# Fitting a minibinder to the methyltransferase NEP1

This site on NEP1, a ribosomal RNA small subunit methyltransferase from Pentapetalae, posed a mixed chemical problem. It offered strand backbones to hydrogen-bond with, hydrophobic side chains to cover, and acidic groups that are costly to take out of water.

Target sequence: MSQIAHVALKAILDSPLNKYGLIGAIYVKIADGALFEVKPHVRIPRTLPRFSGLMLELLQKSRIRTNDTNETLMSVIQEPVTRHLPANSRIIGISRNSRKLVDMLDYVNAAREDVHLVFVVGISTSKEINQQQLDDTISVTDLPVDATASIDLICGACEERWKCF

Starting binder, 89 residues: PLPEYEREFLALLNAEDDSDDEDYRRRRKIRRGQRIAARFRGDPEARRAFRRFLALLSNLDDDDDDLIVDIYIYSPREWRRRRRRRFGR

Computed backbone of the complex, before any changes:
Amino acid sequence: MSQIAHVALKAILDSPLNKYGLIGAIYVKIADGALFEVKPHVRIPRTLPRFSGLMLELLQKSRIRTNDTNETLMSVIQEPVTRHLPANSRIIGISRNSRKLVDMLDYVNAAREDVHLVFVVGISTSKEINQQQLDDTISVTDLPVDATASIDLICGACEERWKCF
Amino acid sequence: PLPEYEREFLALLNAEDDSDDEDYRRRRKIRRGQRIAARFRGDPEARRAFRRFLALLSNLDDDDDDLIVDIYIYSPREWRRRRRRRFGR
Repeated sequence: MSQIAHVALKAILDSPLNKYGLIGAIYVKIADGALFEVKPHVRIPRTLPRFSGLMLELLQKSRIRTNDTNETLMSVIQEPVTRHLPANSRIIGISRNSRKLVDMLDYVNAAREDVHLVFVVGISTSKEINQQQLDDTISVTDLPVDATASIDLICGACEERWKCF
Repeated sequence: PLPEYEREFLALLNAEDDSDDEDYRRRRKIRRGQRIAARFRGDPEARRAFRRFLALLSNLDDDDDDLIVDIYIYSPREWRRRRRRRFGR
């Protein structure tokens, strides 16, 4: 579990989308486990052993703070994620079993200028999606791909739409 | 003769990269593949070729149902409001 979370967080945090400041937050839910908020400006360890240690500290202390300013960079938060989102958010589930296959660049190009986008990505069955109120459920491919490929597609499409390069 | 997009996806799959970071190399190939696909957006065969390209790059070692990641992305209006960069820092 730690390895997949580490790869996913690096893909998001290192993205041009994040470097241009378009990511407002990242939320990570481990099944039967905690929900974490991750600030987009956090610097996480580059190696899996050190990242695993960071995650252990997060679970033990419920938050990770900077040493100098005491700013909270990661924290265990209360479910559901929607209580932490702005009211004008569009919440979009990414599913392997969706009947709605879309081209992600086309999808993002249709997005409204005044609506926040929240992409819910997982290597998952439809069951965990039932716990969130989704505005749409889409599929990005009709072939097997891992969750980090989906993350890269989403971030890449947003980067193209909003010219983060 | 192969379509241009097919040649480009094949070249990208075989491209060498100086980086030892496998995840970084893969992310770059996906970004570049998306740009190729965008140039041929009106062609369903090019879209299908891109999806095959993605599948070839994917590591399907573990189907872990236990992880969900939510990516909250500011609306463009909110982003501009927050980032007044270059204009009035």

Every structure here, and every gain, loss or tie in binding, was computed rather than measured.

In the starting model, binder residues 67–73 formed a strand between target strands, with helices 2, 3 and 4 and their loops making further contacts. Each variant was made from, and compared with, the best design so far, called the parent.

## 1. p.Asp64Phe/p.Asp70Val/p.Tyr72Phe

Built from the starting design, this variant was predicted to bind about equally well, and the parent stood. Phe64 reached target Ile123, Val70 added target Val81, and Phe72 kept the tyrosine's contacts. Binder Arg27 and Arg35 lost salt bridges, perhaps offsetting the extra hydrophobic packing.

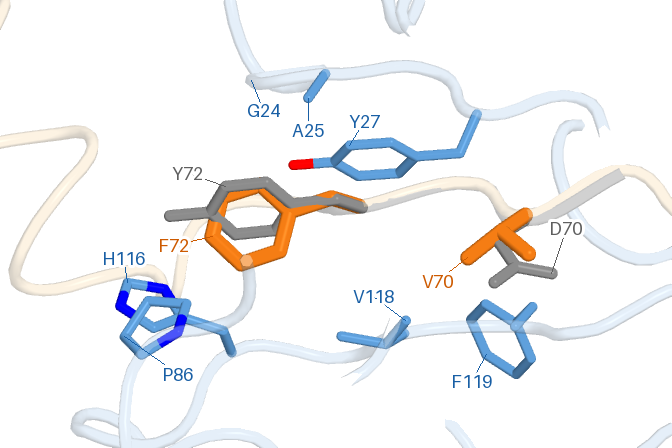
The p.Tyr72Phe/p.Asp70Val sites near target Ala25, Tyr27 and Val118, with old side chains gray, new ones orange and target residues blue. The close-ups each come from a single predicted structure, whose polar contacts are dashed; only those that persist from model to model count as bonds in the text.

## 2. p.Asp70Asn/p.Trp79Tyr

The computed verdict on this pair was an equivalent binder, so neither mutation was kept. Asn70 retained the backbone pairing with target Tyr27 and added Val81. Tyr79, like the tryptophan, hydrogen-bonded to the backbone of target Tyr20 and lay against Leu22, suggesting that either polar aromatic could serve.

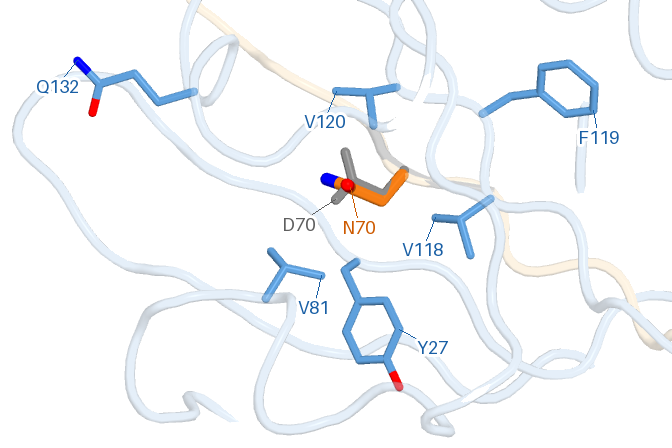
The p.Asp70Asn site beside target Tyr27, Val81 and Val120.

## 3. p.Asn59Ala/p.Ile73Arg

With these mutations, predicted affinity fell sharply. In the parent, Asn59 made a backbone hydrogen bond to target Asp146, and Ile73 sat among target Leu17, Leu22 and Phe119. Burying a charge there was a plausible cause, but the variant could not be placed reliably, leaving its contacts unknown.

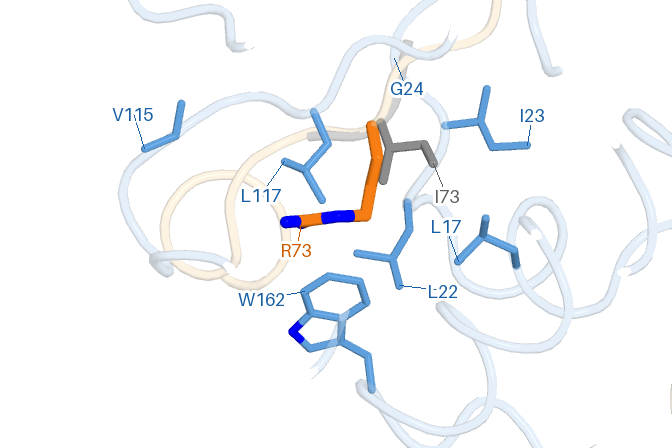
The p.Ile73Arg site among target Leu17, Leu22 and Leu117.

## 4. p.Arg51Phe/p.Tyr72Val

Given this pair, affinity was expected to increase, and the variant became the parent. Phe51 gave up the arginine's salt bridge to target Asp142 but extended its packing to Leu101 and Leu143, suitable partners for a nonpolar ring. Val72 kept its backbone bonds while trading packing against target Gly24 and His116 for Tyr27. Either mutation could have supplied the gain.

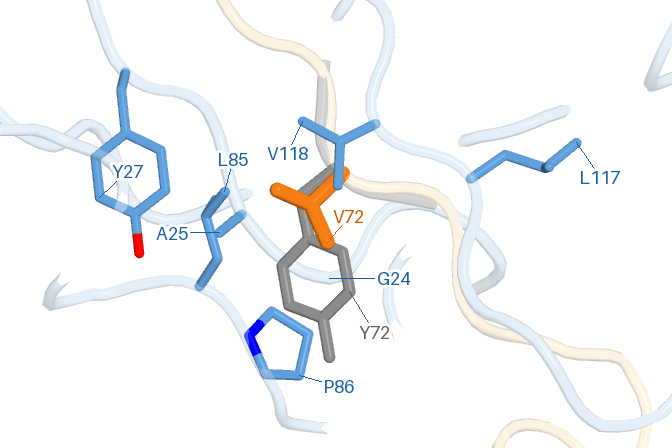
The p.Tyr72Val site beside target Ala25, Tyr27, Pro86 and Val118.

## 5. p.Asp70Val/p.Arg77Glu

Modelled binding improved, and both mutations were carried forward. Val70 touched the same target residues as the parent's aspartate, Tyr27, Val81 and Val120, but presumably suited their nonpolar character better. Glu77 kept the backbone bond to target Glu113 and added packing there, despite approaching the like-charged Asp114. Val70 had also appeared in a tie, so its share remained uncertain.

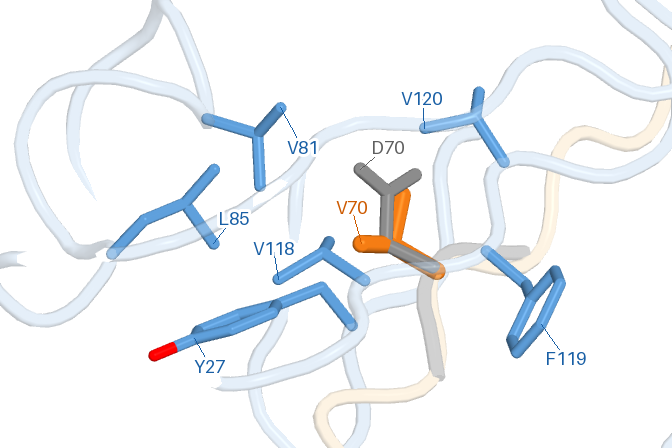
The p.Asp70Val site against target Tyr27, Val81 and Val120.

## 6. p.Phe51Leu/p.Val69Asn

Built from the new parent, this variant was the weaker predicted binder. Of the phenylalanine's target partners, Leu51 retained only Thr141. Asn69 preserved the backbone bond to target Val121 but put an amide against Ile151. Lost packing and buried polarity may both have contributed.

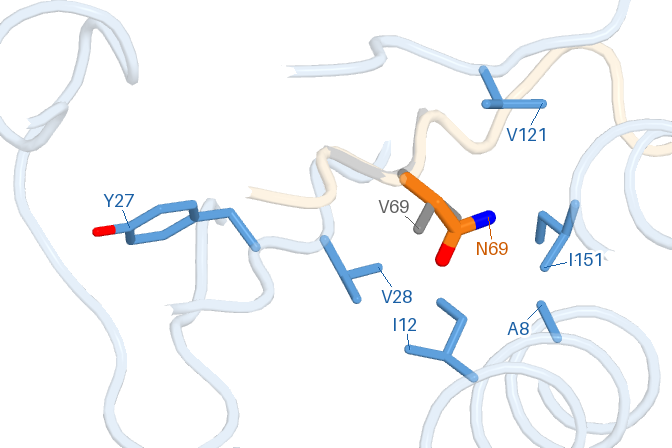
The p.Val69Asn site near target Ile12, Val121 and Ile151.

## 7. p.Arg27Asn/p.Ile73Trp/p.Trp79Ala

The computed verdict was a severely impaired binder. Arg27 had formed a salt bridge with target Asp14, while Ile73 and Trp79 had both rested on target Leu22. Tryptophan may have been too large for position 73, but with three mutations and no trustworthy model of the complex, the cause stayed open.

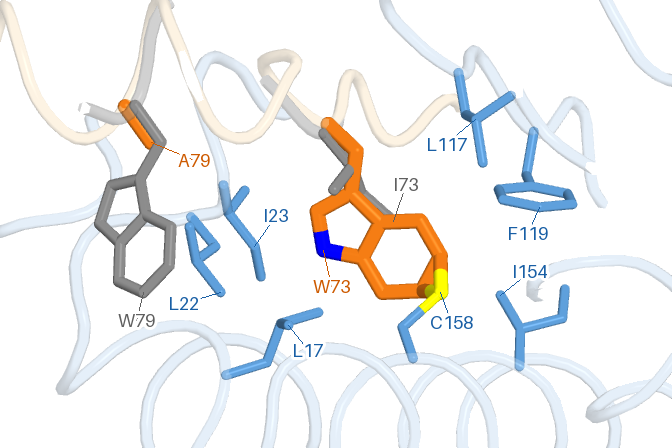
The p.Ile73Trp/p.Trp79Ala sites with target Leu17, Leu22 and Phe119.

## 8. p.Phe51His/p.Val70Tyr/p.Val72Tyr

With these three mutations, predicted affinity fell. His51 hydrogen-bonded to target Thr141 but left Leu101 and Asp142. Both tyrosines preserved strand pairing, with Tyr70 adding target Val118 and Tyr72 recovering its original contacts. Polarity at 51 or crowding along the strand may have outweighed the additions.

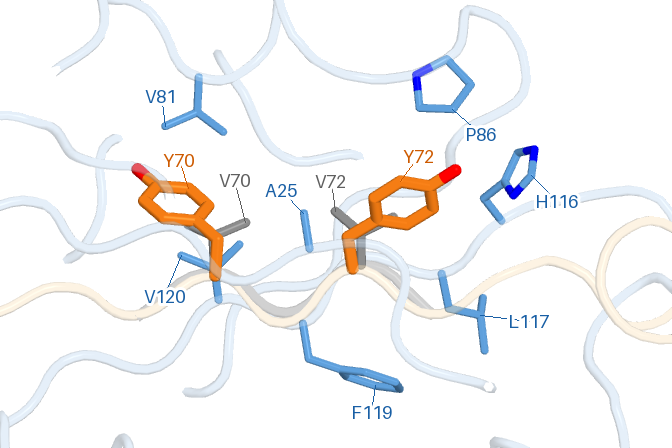
The p.Val72Tyr/p.Val70Tyr sites near target Val81, Pro86 and His116.

## 9. p.Arg31Lys/p.Gln34Asn/p.Arg35Tyr

After these helix 2 mutations, affinity was expected to decrease. Arg31 had paired with target Asp152 and Glu159, and Arg35 with target Glu160; neither replacement held a lasting contact. The shorter Asn34 lost the hydrogen bond to the backbone of target Leu153, and the binder shifted. Since lysine kept the charge, reach and hydrogen-bond geometry probably mattered too.

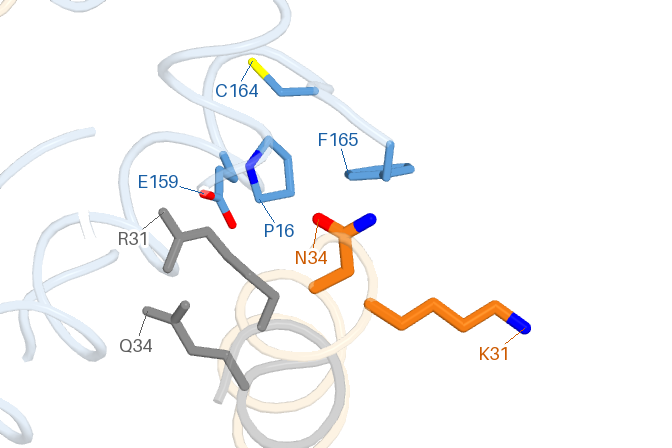
The p.Gln34Asn/p.Arg31Lys sites near target Pro16, Glu159 and Phe165, with the old binder overlaid on the new pose.

## 10. p.Asp64Asn/p.Asp65Gln

Modelled binding worsened with these loop mutations. Position 64 had no stable partner before or after. Asp65 had formed a salt bridge with target Arg96, whereas Gln65 only grazed target Met1, Ile30 and Ala31, making the lost ion pair the likelier explanation.

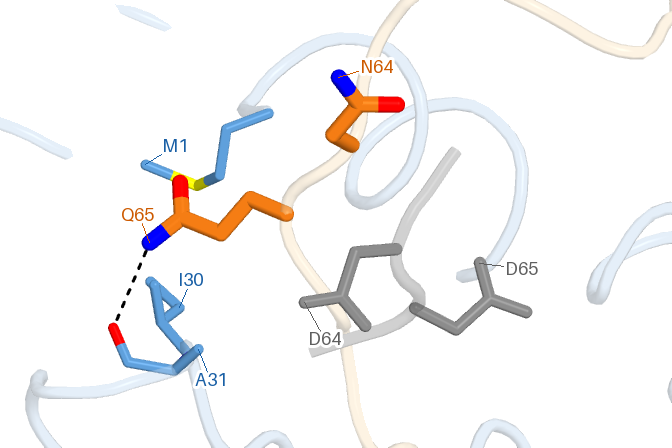
The p.Asp65Gln/p.Asp64Asn sites near target Met1, Ile30 and Ala31, with the old binder overlaid on the new pose.

## 11. p.Asp21Asn/p.Ile71Ala

This variant was predicted to bind more weakly than its parent. Ala71 kept the backbone bond to target Phe119 but no longer reached Ile12, Ile23 or Ile151, probably leaving a cavity. Asn21 also lost the aspartate's salt bridge to target Arg46, and the two costs could not be separated.

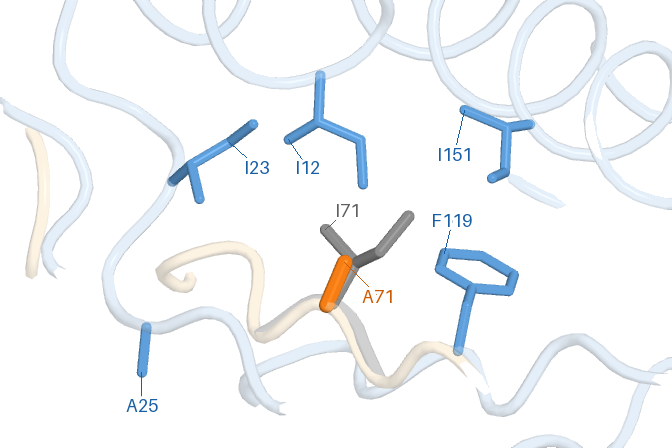
The p.Ile71Ala site among target Ile12, Ile23 and Ile151.

## 12. p.Ala38Val/p.Ala55Asp/p.Ser58Trp

The computed verdict on this trio was an impaired binder. Val38 settled against target Leu105, Asp55 brought a carboxylate onto target Leu143, and Trp58 contacted target Ala149 instead of Val145. Binder Phe51 lost some packing, and binder Arg41 its salt bridge to target Asp106. The added bulk and charge may have disturbed their neighbours.

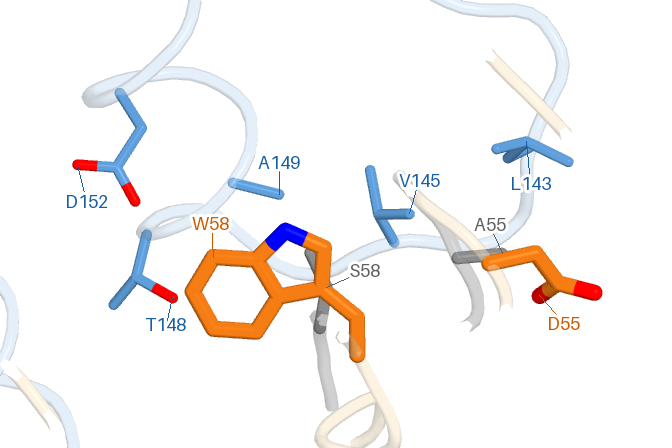
The p.Ser58Trp/p.Ala55Asp sites beside target Leu143, Val145 and Ala149.

## 13. p.Asp62Arg/p.Asp63Leu/p.Ile68Val

With these mutations, predicted affinity rose, giving a new parent. The aspartates had scarcely engaged the target. Arg62 now lay against target Ile4, Val7 and Asp146, while Leu63 covered target Pro144 through Asp146 and made a backbone hydrogen bond to Arg96. Val68 shed packing but stayed paired with target Lys29. The loop's new contacts and reduced negative charge seemed the likelier source of the gain, although no mutation was isolated.

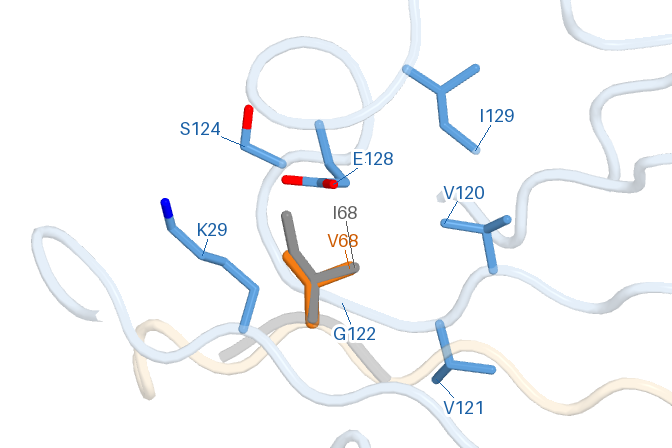
The p.Ile68Val site near target Lys29, Glu128 and Ile129.

## 14. p.Asp64Asn/p.Asp66Pro/p.Ile71Leu

Given this set, affinity was expected to increase, and all three mutations were kept. The local contacts explained little: Asn64 remained peripheral, Pro66 kept the backbone bond to target Ala31, and Leu71 retained target Ile12 and Ile23 while losing Ile151. Elsewhere, binder Ser58 and Leu67 gained hydrogen bonds to the backbones of target Asp146 and Ile123, respectively, possibly reflecting a better-ordered loop.

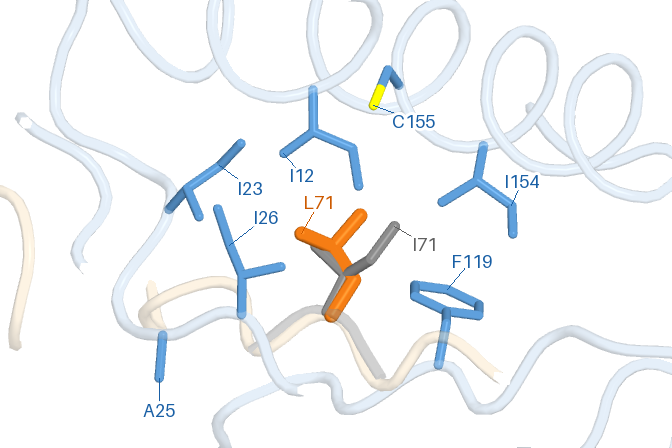
The p.Ile71Leu site among target Ile12, Ile23 and Phe119.

## 15. p.Phe51Leu/p.Val69Ile

Modelled binding worsened with this pair. Leu51 left the target patch around Leu101 and Leu143 for Leu153. Ile69 stayed paired with target Val121 but, although larger than valine, lost Ile151. Both replacements were hydrophobic, which pointed to a problem of shape.

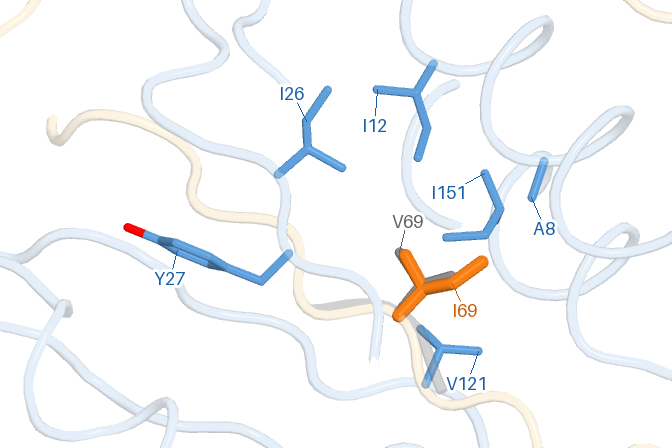
The p.Val69Ile site near target Ala8, Val121 and Ile151.

## 16. p.Arg35Tyr/p.Leu63Lys/p.Pro66Ile

Built from the same parent, this variant was predicted to bind far more weakly. Tyr35 lost the salt bridge to target Glu160, and Lys63 held none of the leucine's contacts, while Ile66 still engaged target Ala31. Binder Arg26 also let go of target Asp146, Thr148 and Ala149, suggesting that the disruption spread beyond the mutated sites.

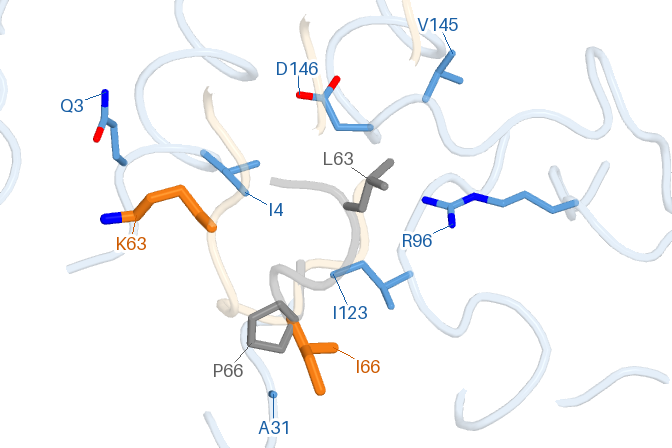
The p.Pro66Ile/p.Leu63Lys sites near target Ala31, Arg96 and Val145.

## What the target asked of a binder

Variant 14 was the best design, with far better predicted binding than the start. It combined the mutations of variants 4, 5, 13 and 14.

Final sequence: PLPEYEREFLALLNAEDDSDDEDYRRRRKIRRGQRIAARFRGDPEARRAFFRFLALLSNLDRLNDPLVVVLVIYSPEEWRRRRRRRFGR

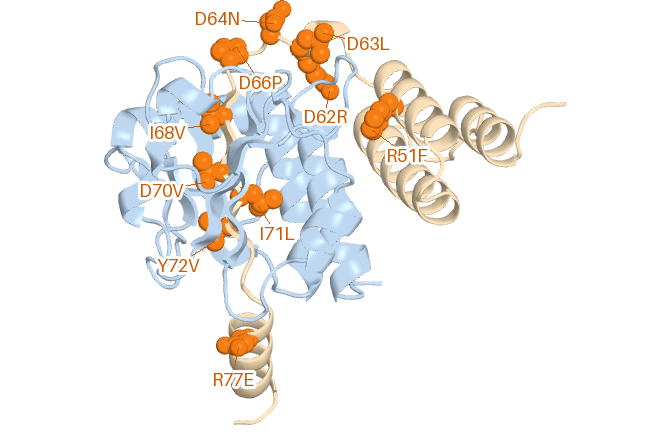
The final complex, with the target pale blue, the binder pale orange and side chains that differ from the start as orange spheres.

Because mutations always came in groups, preferences at single positions remained inferences. The predictions favored a backbone-paired binder strand with medium-sized aliphatic side chains: valine at 68, 69, 70 and 72, leucine or isoleucine at 71, and isoleucine at 73. Outside the strand, they favored Phe51 against target Leu101 and Leu143, and a loop carrying Arg62, Leu63, Asp65 and Pro66. On helix 2, the best design kept arginines at 26, 27, 31 and 35 opposite target carboxylates, along with Gln34. Position 79 accepted tryptophan or tyrosine.

The predictions disfavored variants that put charge or great bulk at binder position 73, shrank 71, replaced Phe51 or Val69, or crowded 55 and 58. They likewise argued against lysine at 63 and against removing the helix 2 arginines that met the target's acidic surface.